The target is a putative MerR-family transcriptional regulator from Pseudomonadota: MEASLTIAEVAQRTGLTAHTLRYYERIGLIAAVPRAPGGQRRYASADMDWLAFLLRLRETGMPIQGMQAFARLRSQGDASVGERRKMLEQHFAEVQAKVAALQQSMQALSLKIEHYRVIDRKRPSSPGTAHEGKTSDDERTSKPEQQRQPALRARTGQTPANRR

The starting design is a 76-residue minibinder: QEDDDEDDEEEDDLVAEFLELFDQYRHAKSAAAAQALIPKLLKVFKKFSPSMVRKQFGADPIPAPVVKQLLRRLNQ

Here is the predicted structure of the unmutated complex.
């Protein structure tokens, strides 16, 4: 039983539809799936491992044509291992660049969040704020904040921008 | 002797055409290339029955923006 799943069971486990699974077979992303005597497709555990890998390629942004090229190489067996490795190295490098860009954006978001946190502490107390004995939360008014540098930034190009 | 995973070949062809166009849309290299694909996506999607839409995108999905627009047109 562990080595034989119906298309409905595979769809449930992968989140794909039966239409998509048949499409993947039609375009060669997965090899022709054996049929039971009643005609139903029977997927093996190795097919599930392969599908999981294909879905990671898709999730990380590989177009279907790239996935097809990889699948075609895979069907050649060990003769294509070097080519498959190089294709994955290229894809991995592209994904790494996207992750690095997102990490830089997260740093900028973090600075903006802290900027707003400081401004929020300087606002007059909301009606429900008790005097929790801390003045770190907006105290009376007239604290025209210390222009926290980030808010004042501007002149000091602290961006990694090519400006210095 | 029926095949549980045997579907209308016409449905599979329509879904395949949609998925292929959608993949091109998602990986288009320019906004103009992506925009040019929208009429093609709409033309194929208009051929989907409500049953096909439910099978492919579920009853309560969180679909991509283009798919969301297409679903709105089917509900009107």
């Amino acid at each position: 039983m562990e080595a034989s799943l119906t298309i409905a069971e595979v769809a449930q486990r992968t989140g794909l539809t039966a239409h998509t699974l048949r499409y993947y077979e039609r375009i060669g992303l997965i090899a022709a799936v054996p049929r039971a005597p009643g005609g139903q497709r029977r997927y093996a555990s190795a097919d599930m491992d392969w599908l999981a890998f294909l879905l990671r390629l898709r999730e990380t942004g590989m177009p279907i044509q790239g996935m097809q090229a990889f699948a075609r190489l895979r069907s050649q067996g060990d003769a294509s291992v070097g080519e498959r490795r190089k294709m994955l190295e290229q894809h991995f490098a592209e994904v790494q660049a996207k992750v690095a860009a997102l990490q830089q954006s997260m740093q900028a978001l973090s600075l903006k969040i802290e900027h707003y946190r400081v401004i929020d502490r300087k606002r007059p107390s909301s009606p429900g704020t008790a005097h929790e004995g801390k003045t770190s939360d907006d105290e009376r008014t007239s604290k025209p904040e210390q222009q926290r540098q980030p808010a004042l930034r501007a002149r000091t190009g602290q961006t990694p921008a090519n400006r210095r | 002797q029926e095949d549980d995973d045997e579907d209308d070949e016409e449905e599979d062809d329509l879904v395949a055409e949609f998925l292929e166009l959608f993949d091109q849309y998602r990986h288009a290299k320019s906004a103009a290339a992506a925009q040019a694909l929208i009429p093609k996506l709409l033309k194929v999607f208009k051929k989907f029955s409500p049953s096909m839409v439910r099978k492919q995108f579920g009853a309560d999905p969180i679909p991509a923006p283009v798919v969301k627009q297409l679903l709105r047109r089917l509900n009107q």

The site combines a positively charged patch (target R22, R26 and R41), a partly polar helical face (target T17, H19, T20 and Y23) and a nonpolar edge (target P63 and I64). The binder meets it mainly with an acidic leading loop and its first helix. All structures, and every gain, loss or tie described here, are computed rather than measured. Each round makes substitutions in the baseline, the best design so far.

Round 1 tries D3N+K55R+Q56A. Binder D3 and K55 only graze the target, while Q56, in helix 3, hydrogen-bonds to target T17 and T20. Owing to these substitutions, the predicted complex weakens. A56 manages just a backbone bond to target T17, so losing the side-chain amide is a plausible cause.

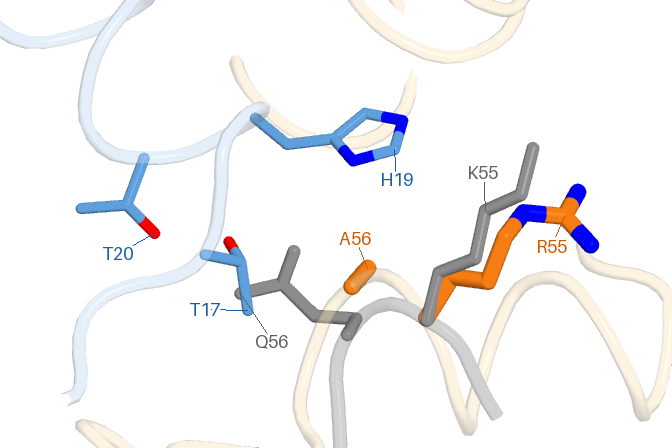
Q56A and K55R near target T17, H19 and T20, with old side chains gray, new ones orange and target residues blue. Only one of the repeated predictions is pictured each time, with dashes for its possible hydrogen bonds; the text counts only contacts that most of the models share.

Round 2 brings D4N+E20L+K55R. Binder D4 has no steady partner, E20 in helix 1 brushes target Y23, and K55 brushes target T17 and H19. This variant is predicted to bind far less well than the baseline. L20 reaches target I27 and I64, but binder D7 trades target R22 for R35, and binder V15 leaves target H19. That rearrangement may outweigh the new hydrophobic contact.

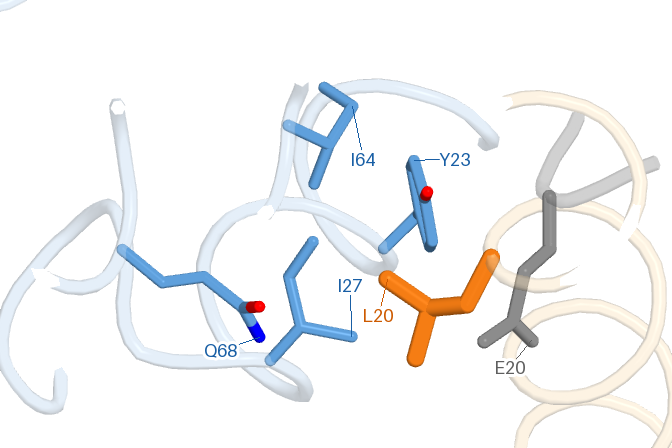
E20L among target Y23, I27, I64 and Q68.

Round 3 tests D7E+F22E+A59K. In the leading loop, D7 forms a salt bridge with target R22; the other two lack steady contacts. Predicted binding moves upward, and all three substitutions enter the baseline. E7 lies against target R22 and bridges to target R35 and R41, while K59 grazes target G15. Glutamate's extra reach may help, though its effect is not isolated.

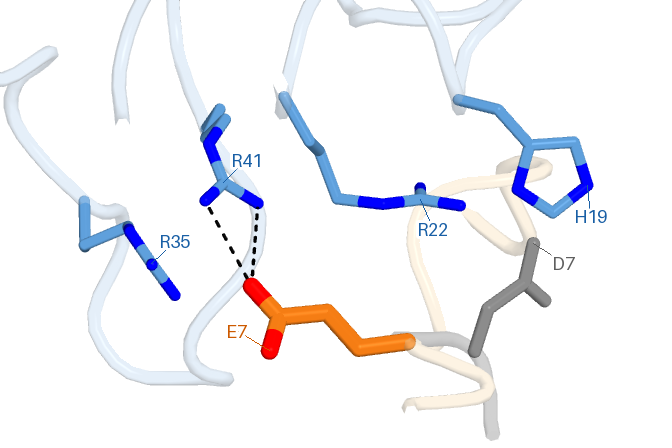
D7E with target H19, R22, R35 and R41.

Round 4 makes D3S+V15N+L19F. Binder D3 is peripheral, but in helix 1, V15 rests against target H19, and L19 against target T20 and Y23. What this does is sharply reduce predicted binding. N15 keeps its neighbor, while F19 loses target T20. A rigid ring may fit poorly here, and asparagine offers less nonpolar surface than valine.

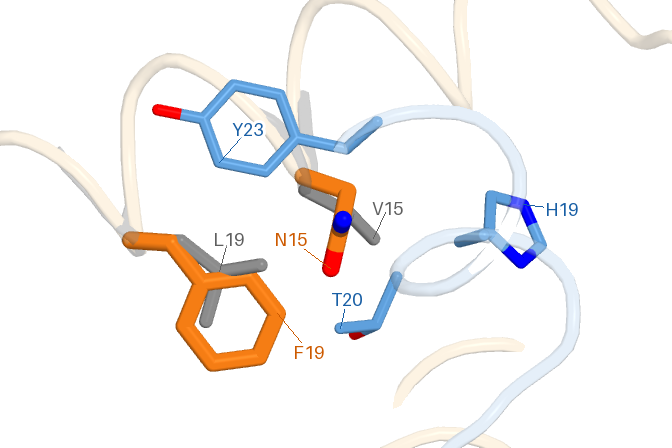
L19F and V15N beside target H19, T20 and Y23.

Round 5 tries E7D+D13E+D23N. Binder E7 bridges to target R35 and R41, and D13 to target R26. Binder D23 sits against target P63 and I64, bonding to the latter's backbone. The set is expected to weaken the complex. E13 keeps its bridge and N23 its backbone bond, but D7 has no steady partner and binder H27 loses its bond to target G61. Either loss could matter.

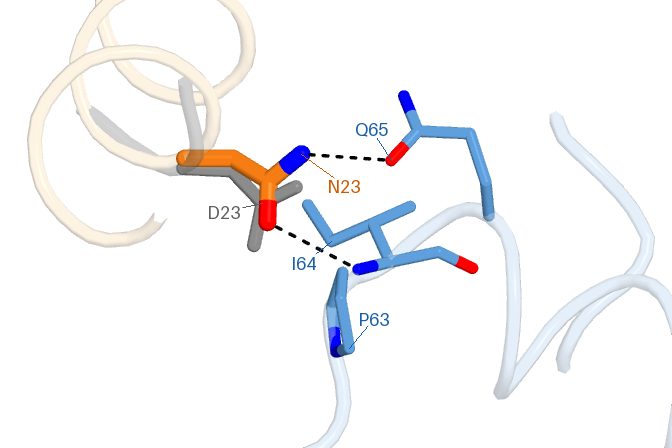
D23N beside target P63, I64 and Q65.

Round 6 introduces R26Q+I62F+V66L. Of these binder residues, only I62, in a later loop, has steady contacts, with target L55, R58 and E59. With these changes the modelled complex is about as strong as before, and the baseline stays. None of the new residues engages the target, suggesting that isoleucine's contacts are dispensable.

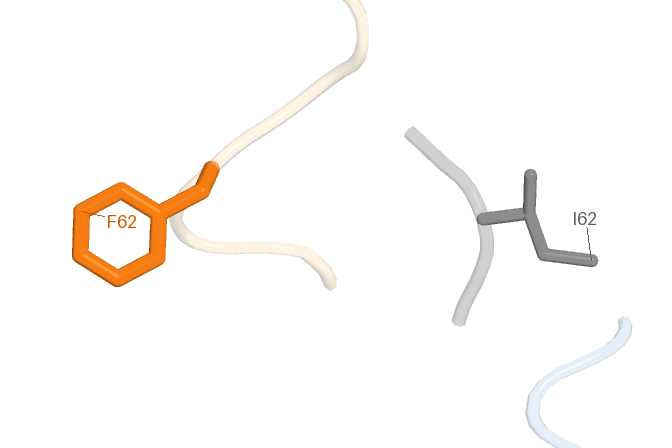
I62F, with the old binder laid onto the new pose and no target residue close enough to draw.

Round 7 tests D5P+E7V+E20L. Binder D5 bridges to target R22 and R41, E7 bridges to target R35 and R41, and E20 hydrogen-bonds to target Y23. This binder roughly matches the baseline in predicted binding and is not kept. P5 meets target Q40, V7 leans on target R22, and L20 skims target Y23. The contacts do not explain why losing those bonds costs so little.

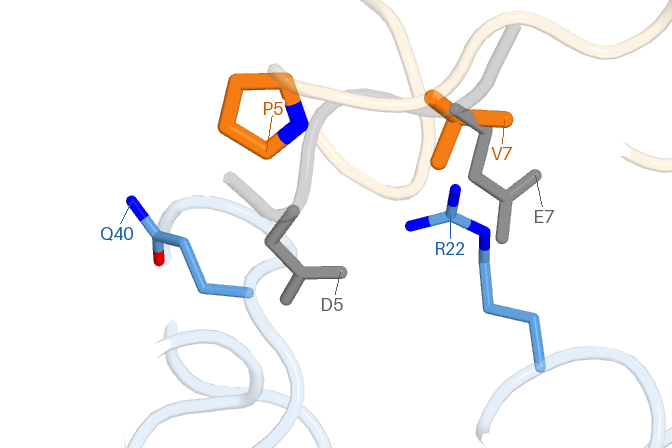
D5P and E7V near target R22 and Q40, with the old binder laid onto the new pose.

Round 8 makes D5L+E11R+I62F. Binder D5 holds target R22 and R41, E11 hydrogen-bonds to target H19, and I62 touches target L55, R58 and E59. Predicted binding shows no clear movement, so the baseline stands. L5 disengages, R11 touches target H19 without the bond, and F62 meets target L55 and E59. Binder D5 again looks replaceable.

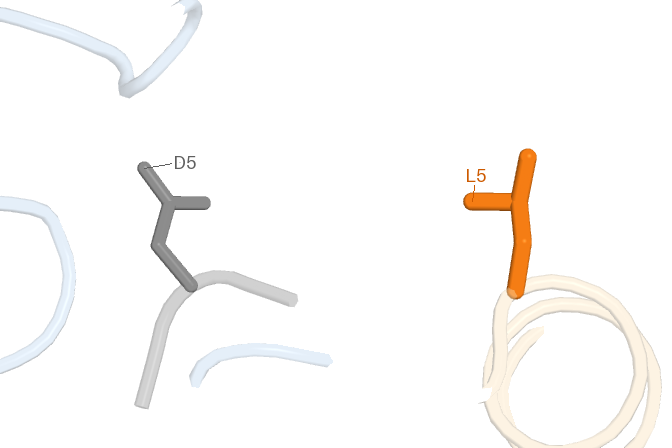
D5L, with the old binder laid onto the new pose and no target residue within drawing distance.

Round 9 brings E7R+D23Q+I62V. Binder E7 faces the target's arginines, D23 bonds to the backbone of target I64, and I62 lies by target R58. The effect is to cut predicted binding severely. The binder cannot be placed reliably, so there are no contacts to read. Charge repulsion at R7 and a poor fit for the longer Q23 are both possible.

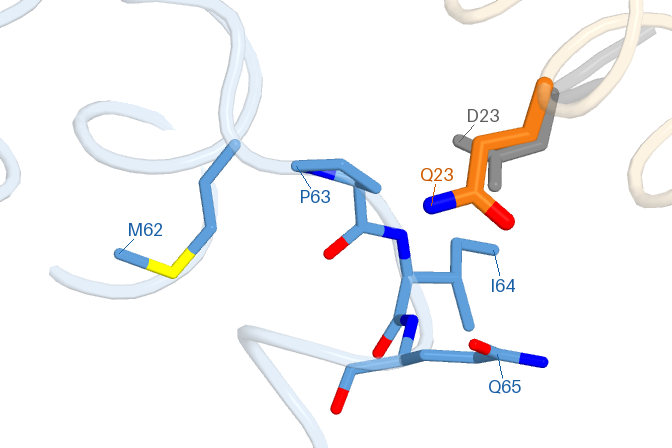
D23Q near target M62, P63, I64 and Q65, with the variant laid onto the earlier pose.

Round 10 tries L19A+Q56T+I62V. Binder L19 touches target T20 and Y23, Q56 bonds to target T17 and T20, and I62 adjoins target R58. Expect a much weaker complex. A19 retains only target Y23, while T56 and V62 make glancing contacts. The shorter side chains probably cannot span the same gaps.

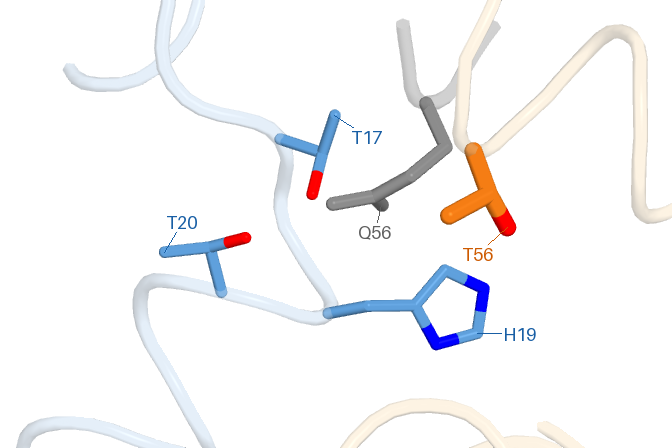
Q56T beside target T17, H19 and T20.

Round 11 tests V15T+E20Y+P61M. Binder V15 touches target H19, E20 bonds to target Y23, and loop residue P61 rests on target G15. With this trio, the predicted complex weakens. T15 keeps its contact and M61 spreads across target G15, L16 and T17, but Y20 loses the hydrogen bond. Since round 7 tolerates that loss, added polarity at 15 or a looser loop may matter more.

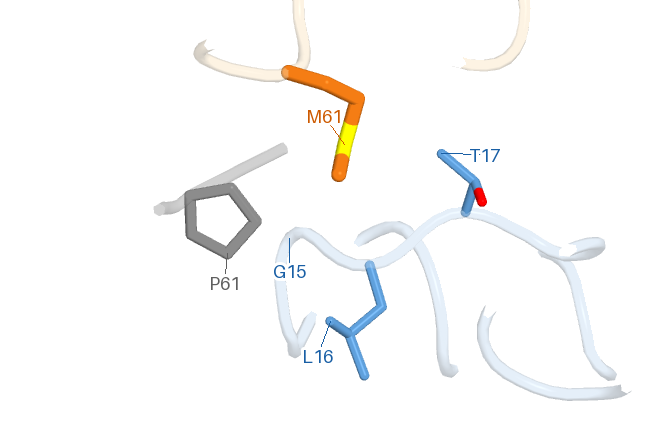
P61M along target G15, L16 and T17, with the old binder laid onto the new pose.

Round 12 makes Q1M+D13N+D23F. Binder Q1 has no steady partner, D13 pairs with target R26, and D23 bonds to the backbone of target I64. This design falls far short of the baseline in predicted binding. The pose shifts: F23 lies against target R58 and G61 through P63, N13 loses the salt bridge, and binder L19 leaves target T20 and Y23. A ring that cannot replace aspartate's hydrogen bond may be displacing the helix.

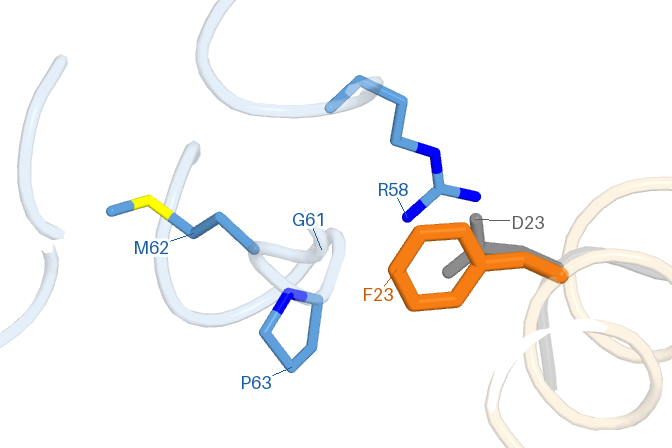
D23F against target R58, G61, M62 and P63, with the old binder laid onto the new pose.

Round 13 puts D12P+A16L+E20Q into helix 1. Binder D12 bonds to target H19 and bridges to target R22, while A16 and E20 touch target Y23. Predicted binding heads steeply downward, and no trustworthy pose emerges. Proline removes the charge and may disrupt the helix, while leucine may crowd the tyrosine.

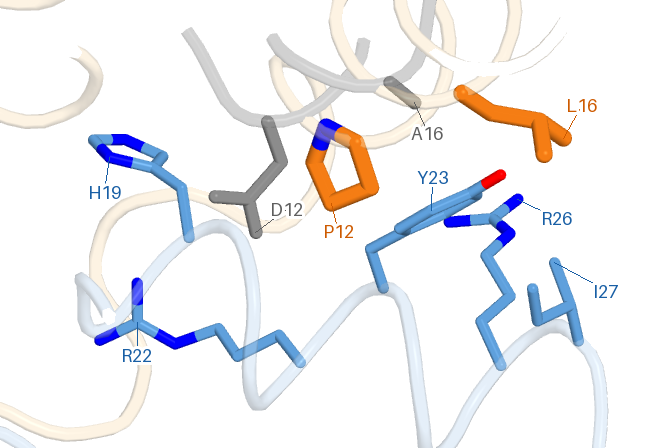
D12P and A16L near target H19, R22, Y23 and R26.

Round 14 tries D12E+V15L+D23I. Binder D12 engages target H19 and R22, V15 touches target H19, and D23 meets target P63 and I64. What these do is greatly reduce predicted binding. Placement is again uncertain. Larger residues may crowd target H19, and isoleucine's side chain cannot accept a hydrogen bond.

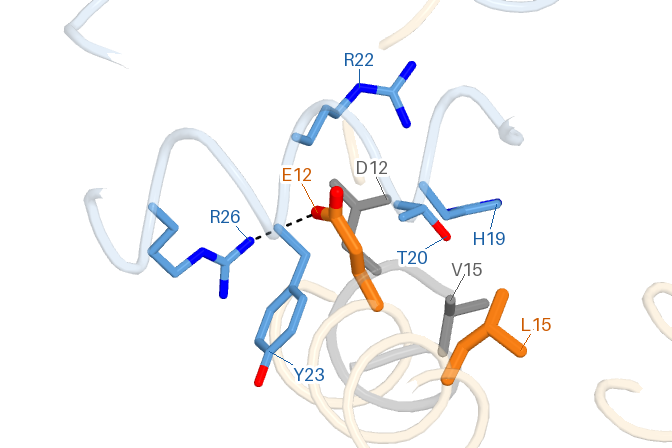
D12E and V15L near target H19, T20, R22 and Y23.

Round 15 tests D13E+I62V+R72A. Binder D13 pairs with target R26, I62 touches target L55, R58 and E59, and R72 in helix 4 has no steady partner. The set is expected to strengthen the complex, and it joins the baseline. E13 keeps the bridge, V62 gains a backbone hydrogen bond to target R58, and binder P61 now also reaches target L16 and L55. Valine may let the loop settle closer, though both I62V and D13E also appear in losing combinations.

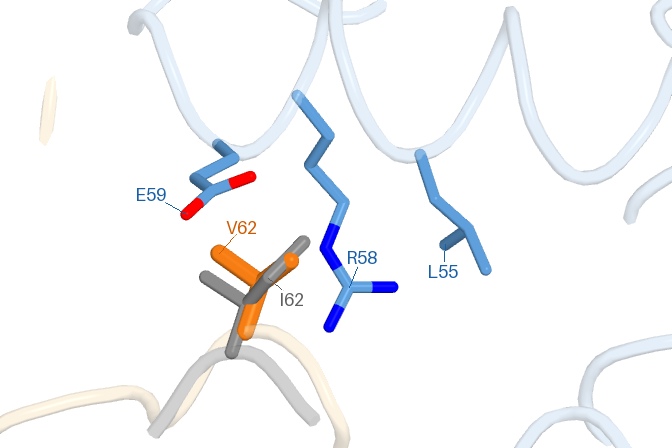
I62V beside target L55, R58 and E59.

Round 16 brings Q1G+D3E+Q56T. Binder Q1 and D3 only skim the target, whereas Q56 bonds to target T17 and T20. Owing to these changes, the modelled complex weakens greatly. T56 has only a backbone bond to target T17, and binder E11 lets go of target H19. Threonine is polar but probably too short to stand in for glutamine.

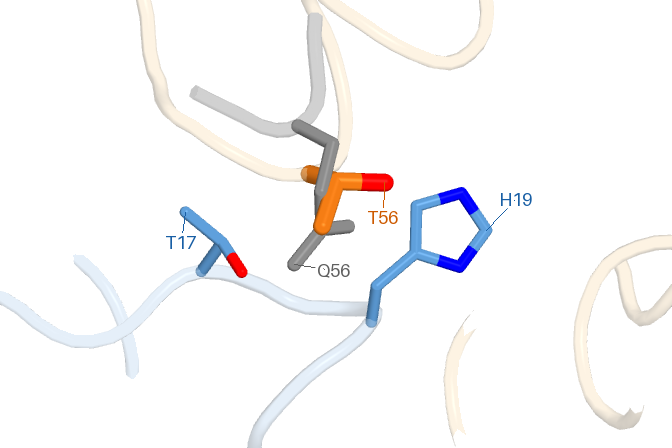
Q56T near target T17 and H19, with the old binder laid onto the new pose.

Round 17 makes D3E+Q56T+P61K. Binder D3 grazes target Q40, Q56 bonds to target T17 and T20, and P61 nestles against target G15, L16 and L55. This variant trails the baseline badly in predicted binding. T56 and K61 make only faint contacts, and binder L19 loses target T20. Lost hydrogen bonds and loop packing probably both contribute.

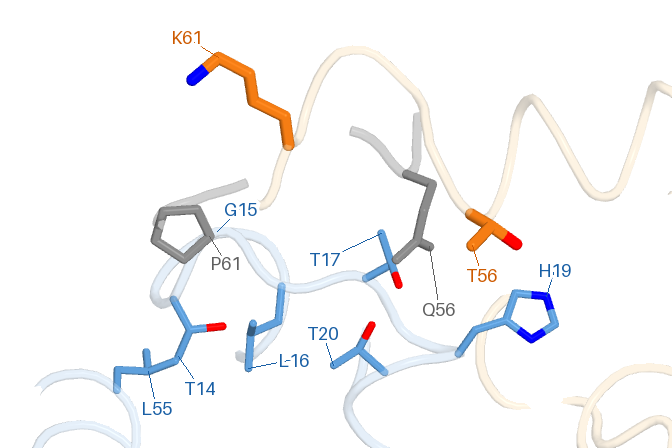
Q56T and P61K near target G15, L16, T17, T20 and L55.

The best design overall comes from round 15 and carries D7E+D13E+F22E+A59K+I62V+R72A. It is predicted to bind better than the start, with a confidently modelled interface.

Its sequence is: QEDDDEEDEEEDELVAEFLELEDQYRHAKSAAAAQALIPKLLKVFKKFSPSMVRKQFGKDPVPAPVVKQLLARLNQ

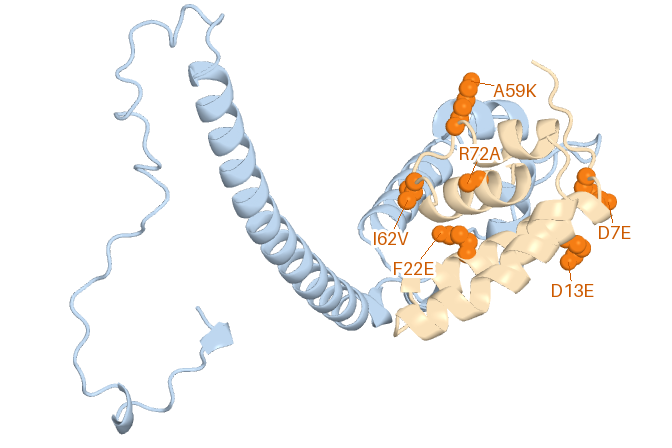
The final complex, with the target pale blue, the binder pale orange and side chains that differ from the start as orange spheres.

So what does this target want? Because substitutions come in groups, lessons about single positions are inferences. The predictions favor a first helix with acids at D12 and E13, facing target R22 and R26, and modest nonpolar side chains at V15, A16 and L19, against target H19, T20 and Y23. They also favor two well-fitted polar residues: binder D23 at the backbone of target I64, and binder Q56 reaching target T17 and T20. Every variant that replaces either fares worse.

In the loops, the favored design has binder E7 near target R22, binder D60 pairing with target R58, and compact P61 and V62 close against the surface. Binder D5, E11 and E20 appear more forgiving. The predictions argue against shortening Q56, putting bulk at 23, resizing L19, placing proline at 12, or pointing a positive charge from position 7 into the target's arginines.